# Mutating a minibinder against a bacterial EthD domain

A tryptophan in a surface loop, with an aspartate two residues along, is the landmark of this site on a bacterial EthD domain-containing protein. The binder is a helical miniprotein of 93 residues. All structures and outcomes here are model predictions, untested by experiment.

Target sequence: MIRVTILYPNEQGAWFDLGYYLDSHIPLALDRLGSAVKGVWVDHGIGAGSQGPRPPFFAMCHFLADSSEAYEKALDPHREELAQDIGNYTNVKPLIQFSEVRLSR

Starting binder: SLENLSPENRELLEQARGIIEELSPEERRQLREIFREMLRNGGDAYSEAQIEAARGLSNEERRLRKIAMRIIAGFPWEDQEQAVRALIEMLEQ

The predicted pose of the binder on its target:
Amino acid sequence: MIRVTILYPNEQGAWFDLGYYLDSHIPLALDRLGSAVKGVWVDHGIGAGSQGPRPPFFAMCHFLADSSEAYEKALDPHREELAQDIGNYTNVKPLIQFSEVRLSR
Amino acid sequence: SLENLSPENRELLEQARGIIEELSPEERRQLREIFREMLRNGGDAYSEAQIEAARGLSNEERRLRKIAMRIIAGFPWEDQEQAVRALIEMLEQ
Repeated sequence: MIRVTILYPNEQGAWFDLGYYLDSHIPLALDRLGSAVKGVWVDHGIGAGSQGPRPPFFAMCHFLADSSEAYEKALDPHREELAQDIGNYTNVKPLIQFSEVRLSR
Repeated sequence: SLENLSPENRELLEQARGIIEELSPEERRQLREIFREMLRNGGDAYSEAQIEAARGLSNEERRLRKIAMRIIAGFPWEDQEQAVRALIEMLEQ
């Protein structure tokens, strides 16, 4: 199984509306992606530990999927709609990483 | 002080004034309380209690919180606390 991680960098001039993200964007994404998403985690950045109080990312979303191909196939019809919704909760360009799950407990 | 802010930061405060002048008296009171909350929580932080309250907030309250967030985000990080204090004073007039 794979995880898709969407990260929102905390940069000068950046803003992030976590309320809209949780109440509107994530529900929209889950509705559109349907059964291709096997799990979802949304994290709010609270710091960088010993590196400082300012988190490198405002937020992260992790989707669990069977494969990157299955995820991207489910996403493809909805890319424009989901991309257009980004401006409703942030001015940040998200970073996206696909990762293989190697350990889960 | 505001006099130590860059010309860009003074322009940002004037842009915020323009937005504030279009708000109703009740909206200005709510926005002032949002900025006071930001000072208590360290500027642009969202607490877990605020997240839960946001799910119960009206669309107008959500809009005002977004306005406050966007205004403050425009300032350099080191100037944001001073900017919030100036905006609270502006809203008390």

At the start, binder helix 4 lies along the target loop. Its M69, R70 and A73 rest against target W15, while its K66 forms a salt bridge with target D17 and a hydrogen bond to the backbone of target N88. On one flank, binder I51 meets target L18, and binder R55 and R62 pair with target D23. On the other, binder W77 lies against target N10, E11, Q12 and R54.

Each round mutates the incumbent, the best design so far, and is compared with it. Mutations always refer to the binder.

## Round 1: K66R+W77P

K66R+W77P ranks far worse than the starting design. The variant cannot be placed reliably on the target, so its contacts are unknown. Arginine keeps the charge that pairs with target D17, but proline removes both a large ring and the backbone NH at the start of helix 5. This round alone cannot separate the two effects.

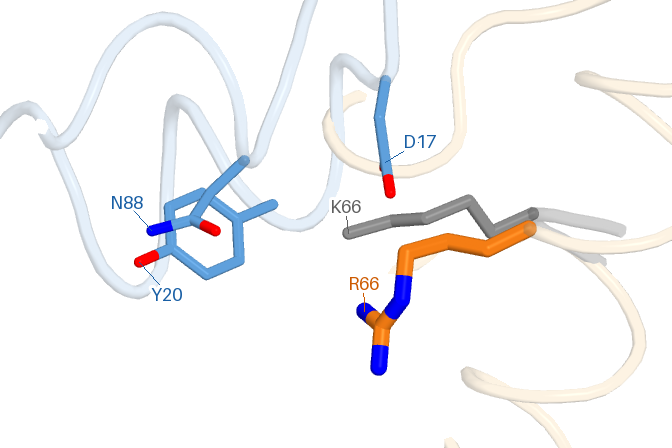
K66R near target D17, Y20 and N88, with the variant laid onto the earlier pose (old side chain gray, new one orange, target residues blue). These views use one predicted model apiece and draw its polar contacts as dashes; the discussion ignores those that don't recur across predictions.

## Round 2: F75H

F75H is predicted to be strongly deleterious. Binder F75, in the loop after helix 4, only grazes target Q12, yet the histidine variant has no dependable binding mode. Target contacts do not explain this; the smaller, more polar ring may support the binder's own loop less well.

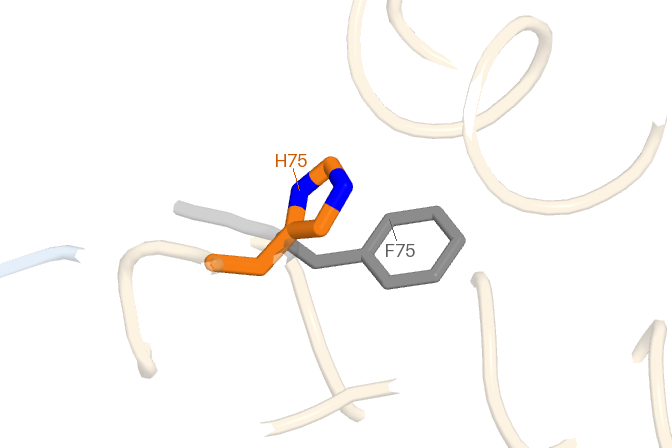
F75H, with the variant laid onto the earlier pose and no target residue near enough to draw.

## Round 3: R55L+A73Y

The calculation heavily disfavors R55L+A73Y. Leucine cannot make the salt bridge from binder loop position 55 to target D23, and tyrosine adds a bulky ring where a small alanine sits against target W15. Either could explain why the docking becomes uncertain.

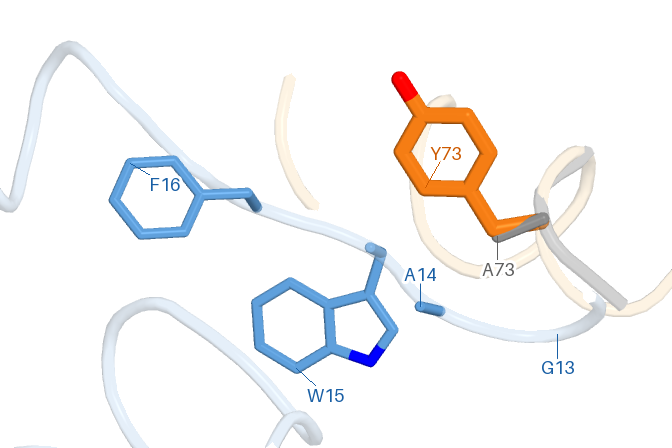
A73Y near target G13, A14, W15 and F16, with the variant laid onto the earlier pose.

## Round 4: D44Y+W77D

D44Y+W77D is expected to be a much weaker binder, and no convincing complex emerges. Binder D44 is a loop residue with no lasting target contact, whereas binder W77 covers the target's N10–Q12 stretch and R54. A short carboxylate cannot replace that surface, making W77D the likelier cause, though D44Y may contribute.

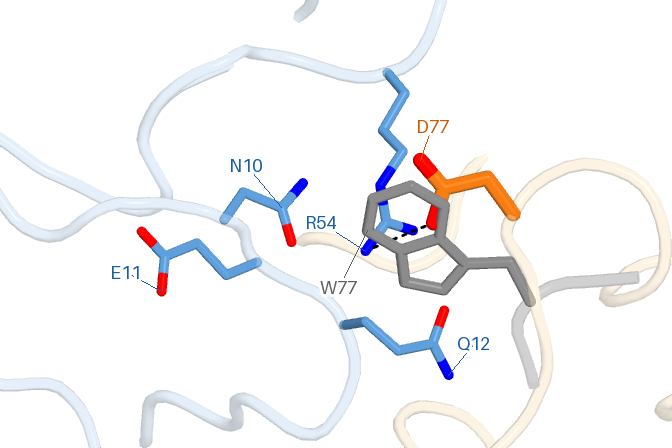
W77D with target N10, E11, Q12 and R54.

## Round 5: K66E+F75S

K66E+F75S ranks far below the incumbent and leaves the binder's placement unresolved. Glutamate puts a negative charge beside target D17, plausibly turning attraction into repulsion. Serine also removes the ring at binder position 75, already sensitive in round 2, so the blame cannot be assigned.

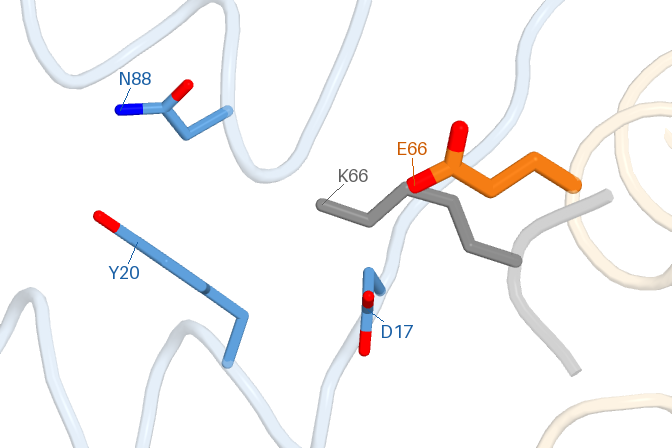
K66E near target D17, Y20 and N88, with the variant laid onto the earlier pose.

## Round 6: Y46N+F75Y

Y46N+F75Y is predicted to strengthen binding and becomes the incumbent. In a binder loop, Y46 only brushes target H44, but N46 hydrogen-bonds to the backbone of target F16 and lies against target F58. A compact amide is well suited to an exposed backbone. Binder Y75 skims target Q12 as phenylalanine did, so the contacts point to Y46N without isolating it.

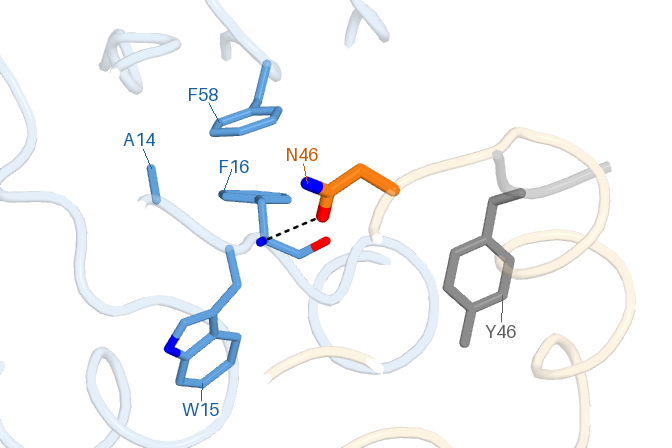
Y46N with target A14, W15, F16 and F58, the old binder laid onto the new pose.

## Round 7: W77P

On its own, W77P ranks worse than the incumbent. Tryptophan spreads over target N10, E11, Q12 and R54 and makes a backbone hydrogen bond to Q12; with proline, the model cannot settle on an arrangement. Losing the broad ring probably matters, which would also fit the aspartate variant of round 4.

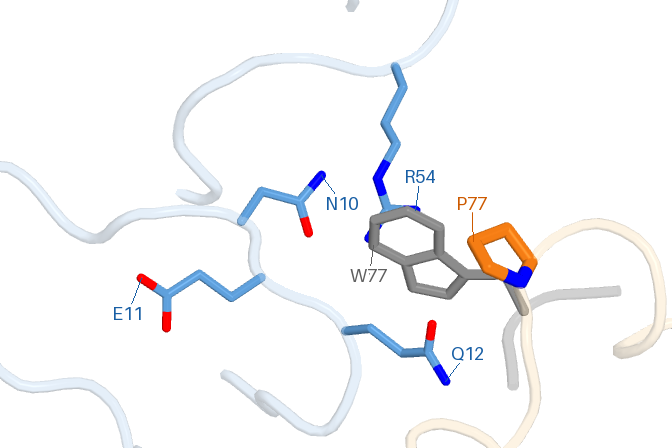
W77P with target N10, E11, Q12 and R54.

## Round 8: K66Y+R70F

K66Y+R70F is predicted to weaken binding sharply, and the binding mode is no longer well defined. Both helix 4 residues lie against target W15, with the lysine also reaching target D17 and N88. Rigid rings may fit here less well than flexible chains with polar tips, although neither mutation is tested alone.

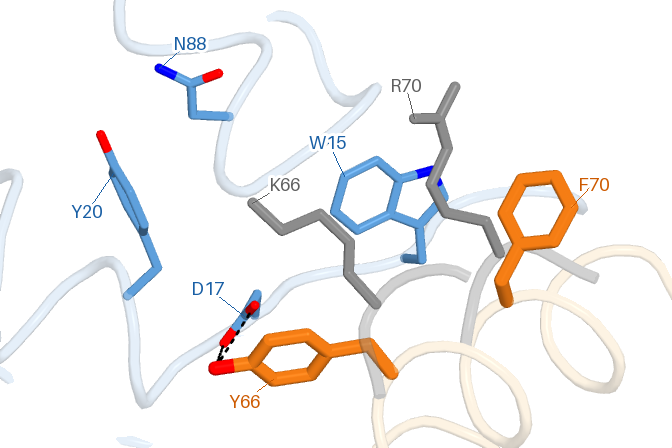
K66Y+R70F with target W15, D17, Y20 and N88.

## Round 9: N46F+W77P

N46F+W77P is strongly disfavored by the calculation, with no trustworthy placement. Phenylalanine lacks the amide suited to bonding with the backbone of target F16, and proline again removes the ring beside target Q12 and R54. The drop exceeds that of W77P alone, suggesting that N46F carries its own cost.

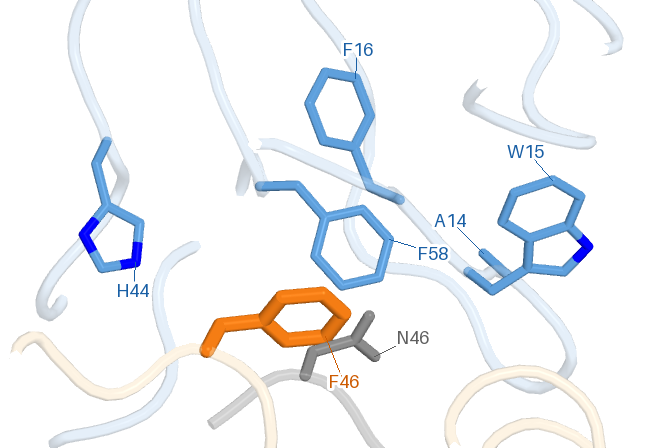
N46F with target A14, W15, F16, H44 and F58.

## Round 10: N59L+P76L

N59L+P76L is predicted to be neutral and is not kept. On helix 4, binder position 59 gives up its contact with target Y20, while loop position 76 goes from a glancing touch to real packing against target Q12. The changes may cancel, or both may matter little.

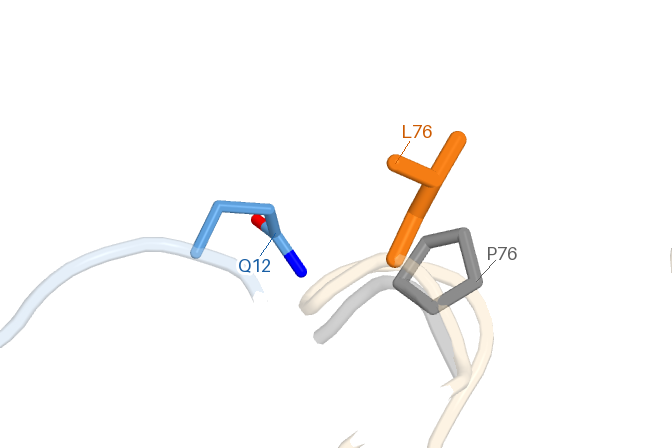
P76L with target Q12.

## Round 11: R62F

R62F ranks far worse. Binder R62, on helix 4, runs past target G19 and Y20 and ends in a salt bridge with target D23. Phenylalanine offers nonpolar surface but nothing for the carboxylate, a likely reason that the predicted complex becomes unreliable.

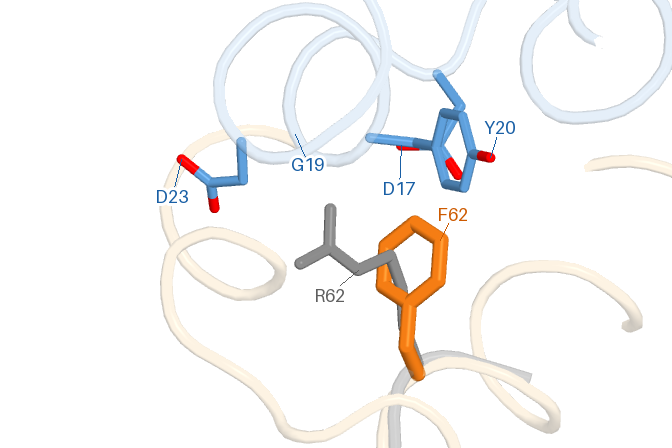
R62F with target D17, G19, Y20 and D23.

## Round 12: M69V+R70H

A much weaker binder is expected from M69V+R70H, whose position on the target is uncertain. Binder M69 stretches across target W15, F16 and D17, and binder R70 flanks the same tryptophan. Both replacements have less reach, and branched valine also suits a helix less well. Their separate shares are unknown.

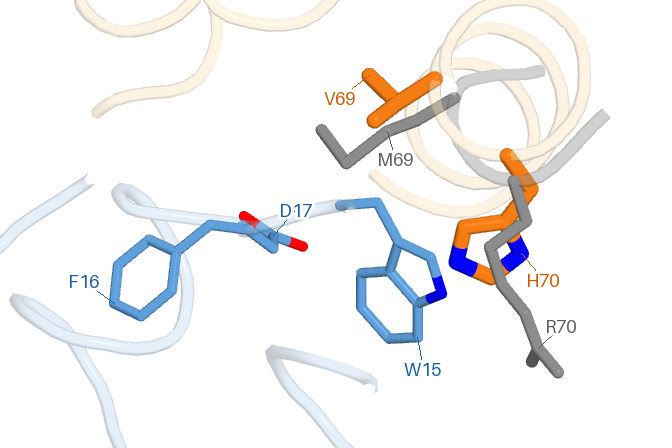
M69V+R70H with target W15, F16 and D17.

## Round 13: K66R

K66R alone ranks level with the incumbent, which stays. Arginine preserves the packing on target W15, the salt bridge to target D17 and the hydrogen bond to the backbone of target N88. This tolerance points to W77P as the main problem in round 1, though the background has since changed.

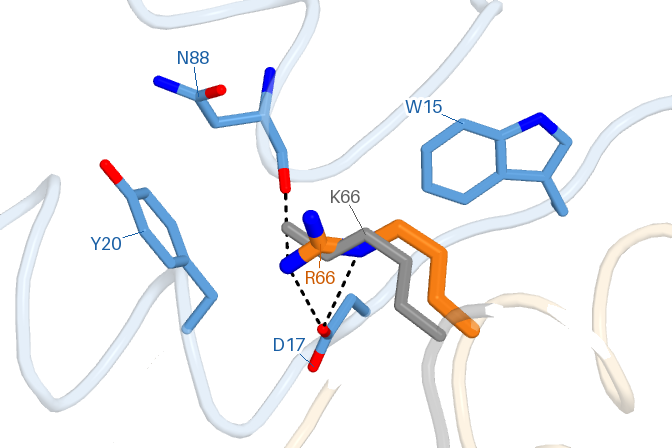
K66R with target W15, D17, Y20 and N88.

## Round 14: I51V

I51V is predicted to be beneficial and is carried forward. On helix 3, valine touches target L18 and H44 just as isoleucine does. The differences lie elsewhere: binder N46 trades its hydrogen bond to target F16 for a backbone hydrogen bond with target H44, and binder K66 loses its salt bridge to target D17. The smaller side chain may let the binder seat differently, but the contacts do not clearly explain the gain.

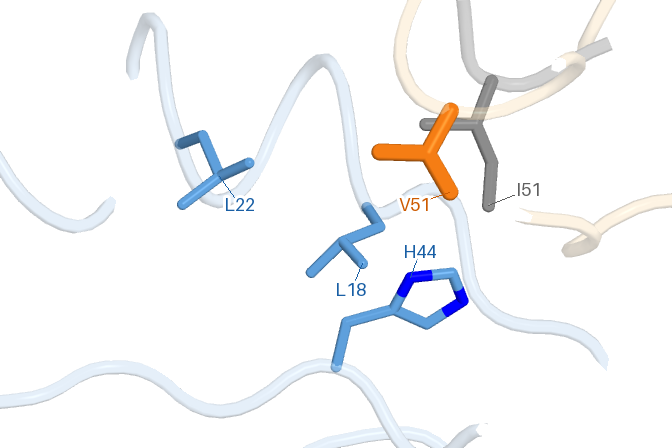
I51V with target L18, L22 and H44.

## Round 15: Y75F

Y75F leaves the ranking essentially unchanged, and tyrosine is retained. Either ring makes only marginal contact with target Q12. The hydroxyl seems dispensable, which supports Y46N as the source of the gain in round 6.

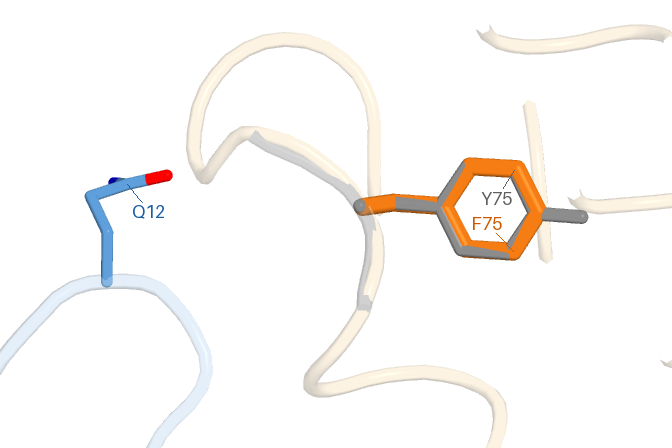
Y75F with target Q12.

## Round 16: K66Q

The calculation favors K66Q, which joins the incumbent. By now binder K66 contacts target W15 and the backbone of target N88 but no longer pairs with target D17. Glutamine keeps both interactions and also packs against and hydrogen-bonds to D17. Its shorter, neutral side chain appears to fit the current geometry better, so a positive charge is not required here.

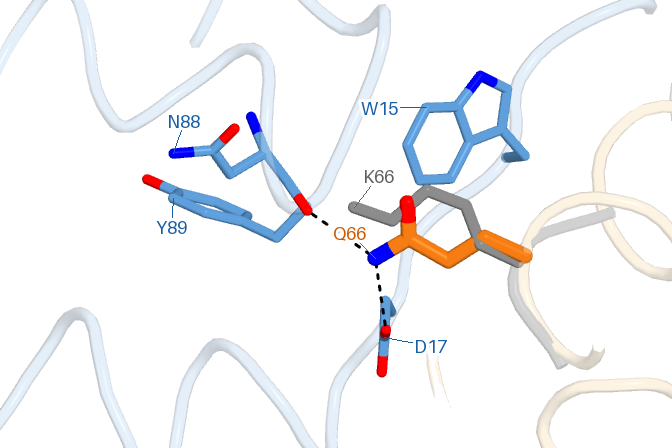
K66Q with target W15, D17, N88 and Y89.

## Round 17: G74L+R85A

G74L+R85A is expected to be a stronger binder and takes over as the incumbent. At the end of helix 4, G74 has no persistent target contact, whereas L74 makes a backbone hydrogen bond to target Q12. Binder position 85, on helix 5, makes no sustained contact before or after.

Elsewhere, binder N46 gains packing on target L18 and H44 and a hydrogen bond to the L18 backbone. Binder V51, R55 and G56 lose contacts with target H44, L22 and D23, respectively. Replacing flexible glycine may steady the helix end, but neither mutation can be credited alone.

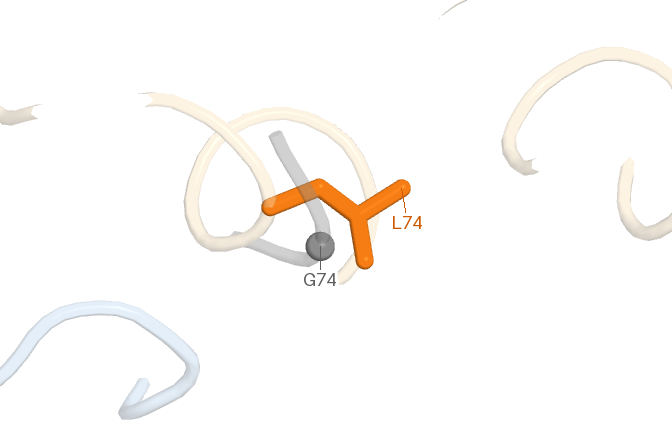
G74L, with no target residue near enough to draw.

## Round 18: M69L+Y75F

M69L+Y75F ranks worse and is dropped. Leucine at binder position 69 still meets target D17 but loses target W15, while position 75 continues to graze target Q12. Binder V51 also loses target G19, and binder P76 loses Q12. Since Y75F was neutral earlier, the likely cause is that branched leucine cannot match methionine's reach.

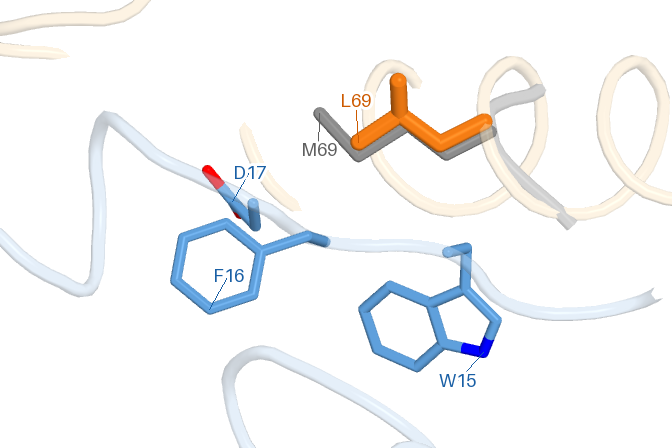
M69L with target W15, F16 and D17.

## Round 19: Y75F

Y75F is again predicted to be neutral, so the incumbent stands. The faint contact with target Q12 fades with no apparent cost. Because the background matches round 18, this result points to M69L as the cause of that decline.

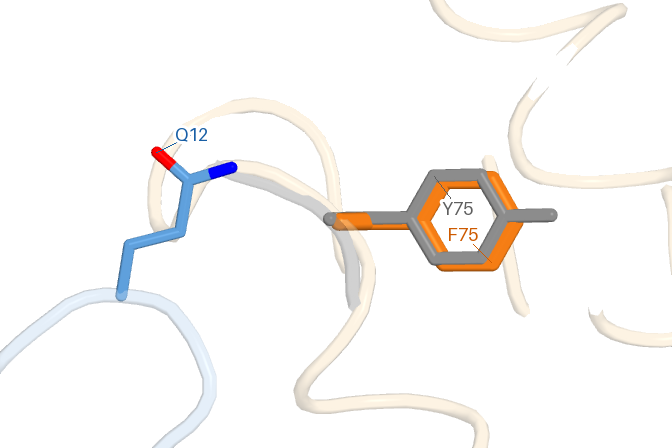
Y75F with target Q12.

## The final design

The best design comes from round 17 and carries Y46N+I51V+K66Q+G74L+F75Y+R85A. It ranks far better than the start, and its interface is modelled with confidence.

Final binder: SLENLSPENRELLEQARGIIEELSPEERRQLREIFREMLRNGGDANSEAQVEAARGLSNEERRLRQIAMRIIALYPWEDQEQAVAALIEMLEQ

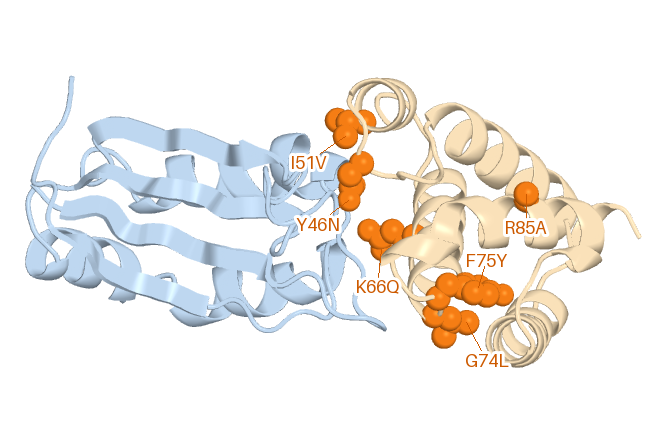
The final complex, with the target pale blue, the binder pale orange and side chains that differ from the start as orange spheres.

## What this target wants from a binder

Around target W15 and D17, the predictions favor flexible side chains on helix 4. Binder Q66, M69 and R70 surround the tryptophan, and binder R65 supplies the final salt bridge to D17. Methionine is preferred to leucine at 69. Position 66 suits a polar tip that reaches both D17 and the backbone of target N88, with glutamine preferred to lysine in the later geometry.

Near target L18 and H44, compact residues are favored: asparagine at binder position 46 to bond with the target backbone, and valine at 51 for packing. Target D23 appears to want a positive partner. Binder R55 provides it in the final model, and R62 is worth keeping, since replacing it was costly when it also made that bridge.

At the other edge, binder A73 and L74 make backbone hydrogen bonds with target G13 and Q12, and binder W77 ends up against target P53, R54 and P55. The predictions favor keeping that tryptophan, along with phenylalanine or tyrosine at 75 despite its minimal target contact.

The clearest things to avoid in the binder are phenylalanine at 62, leucine at 69, histidine at 75 and proline at 77. Variants with an acid at 66 or 77, leucine at 55, or new rings at 46, 66, 70 or 73 are also disfavored, though those mutations appear only in pairs.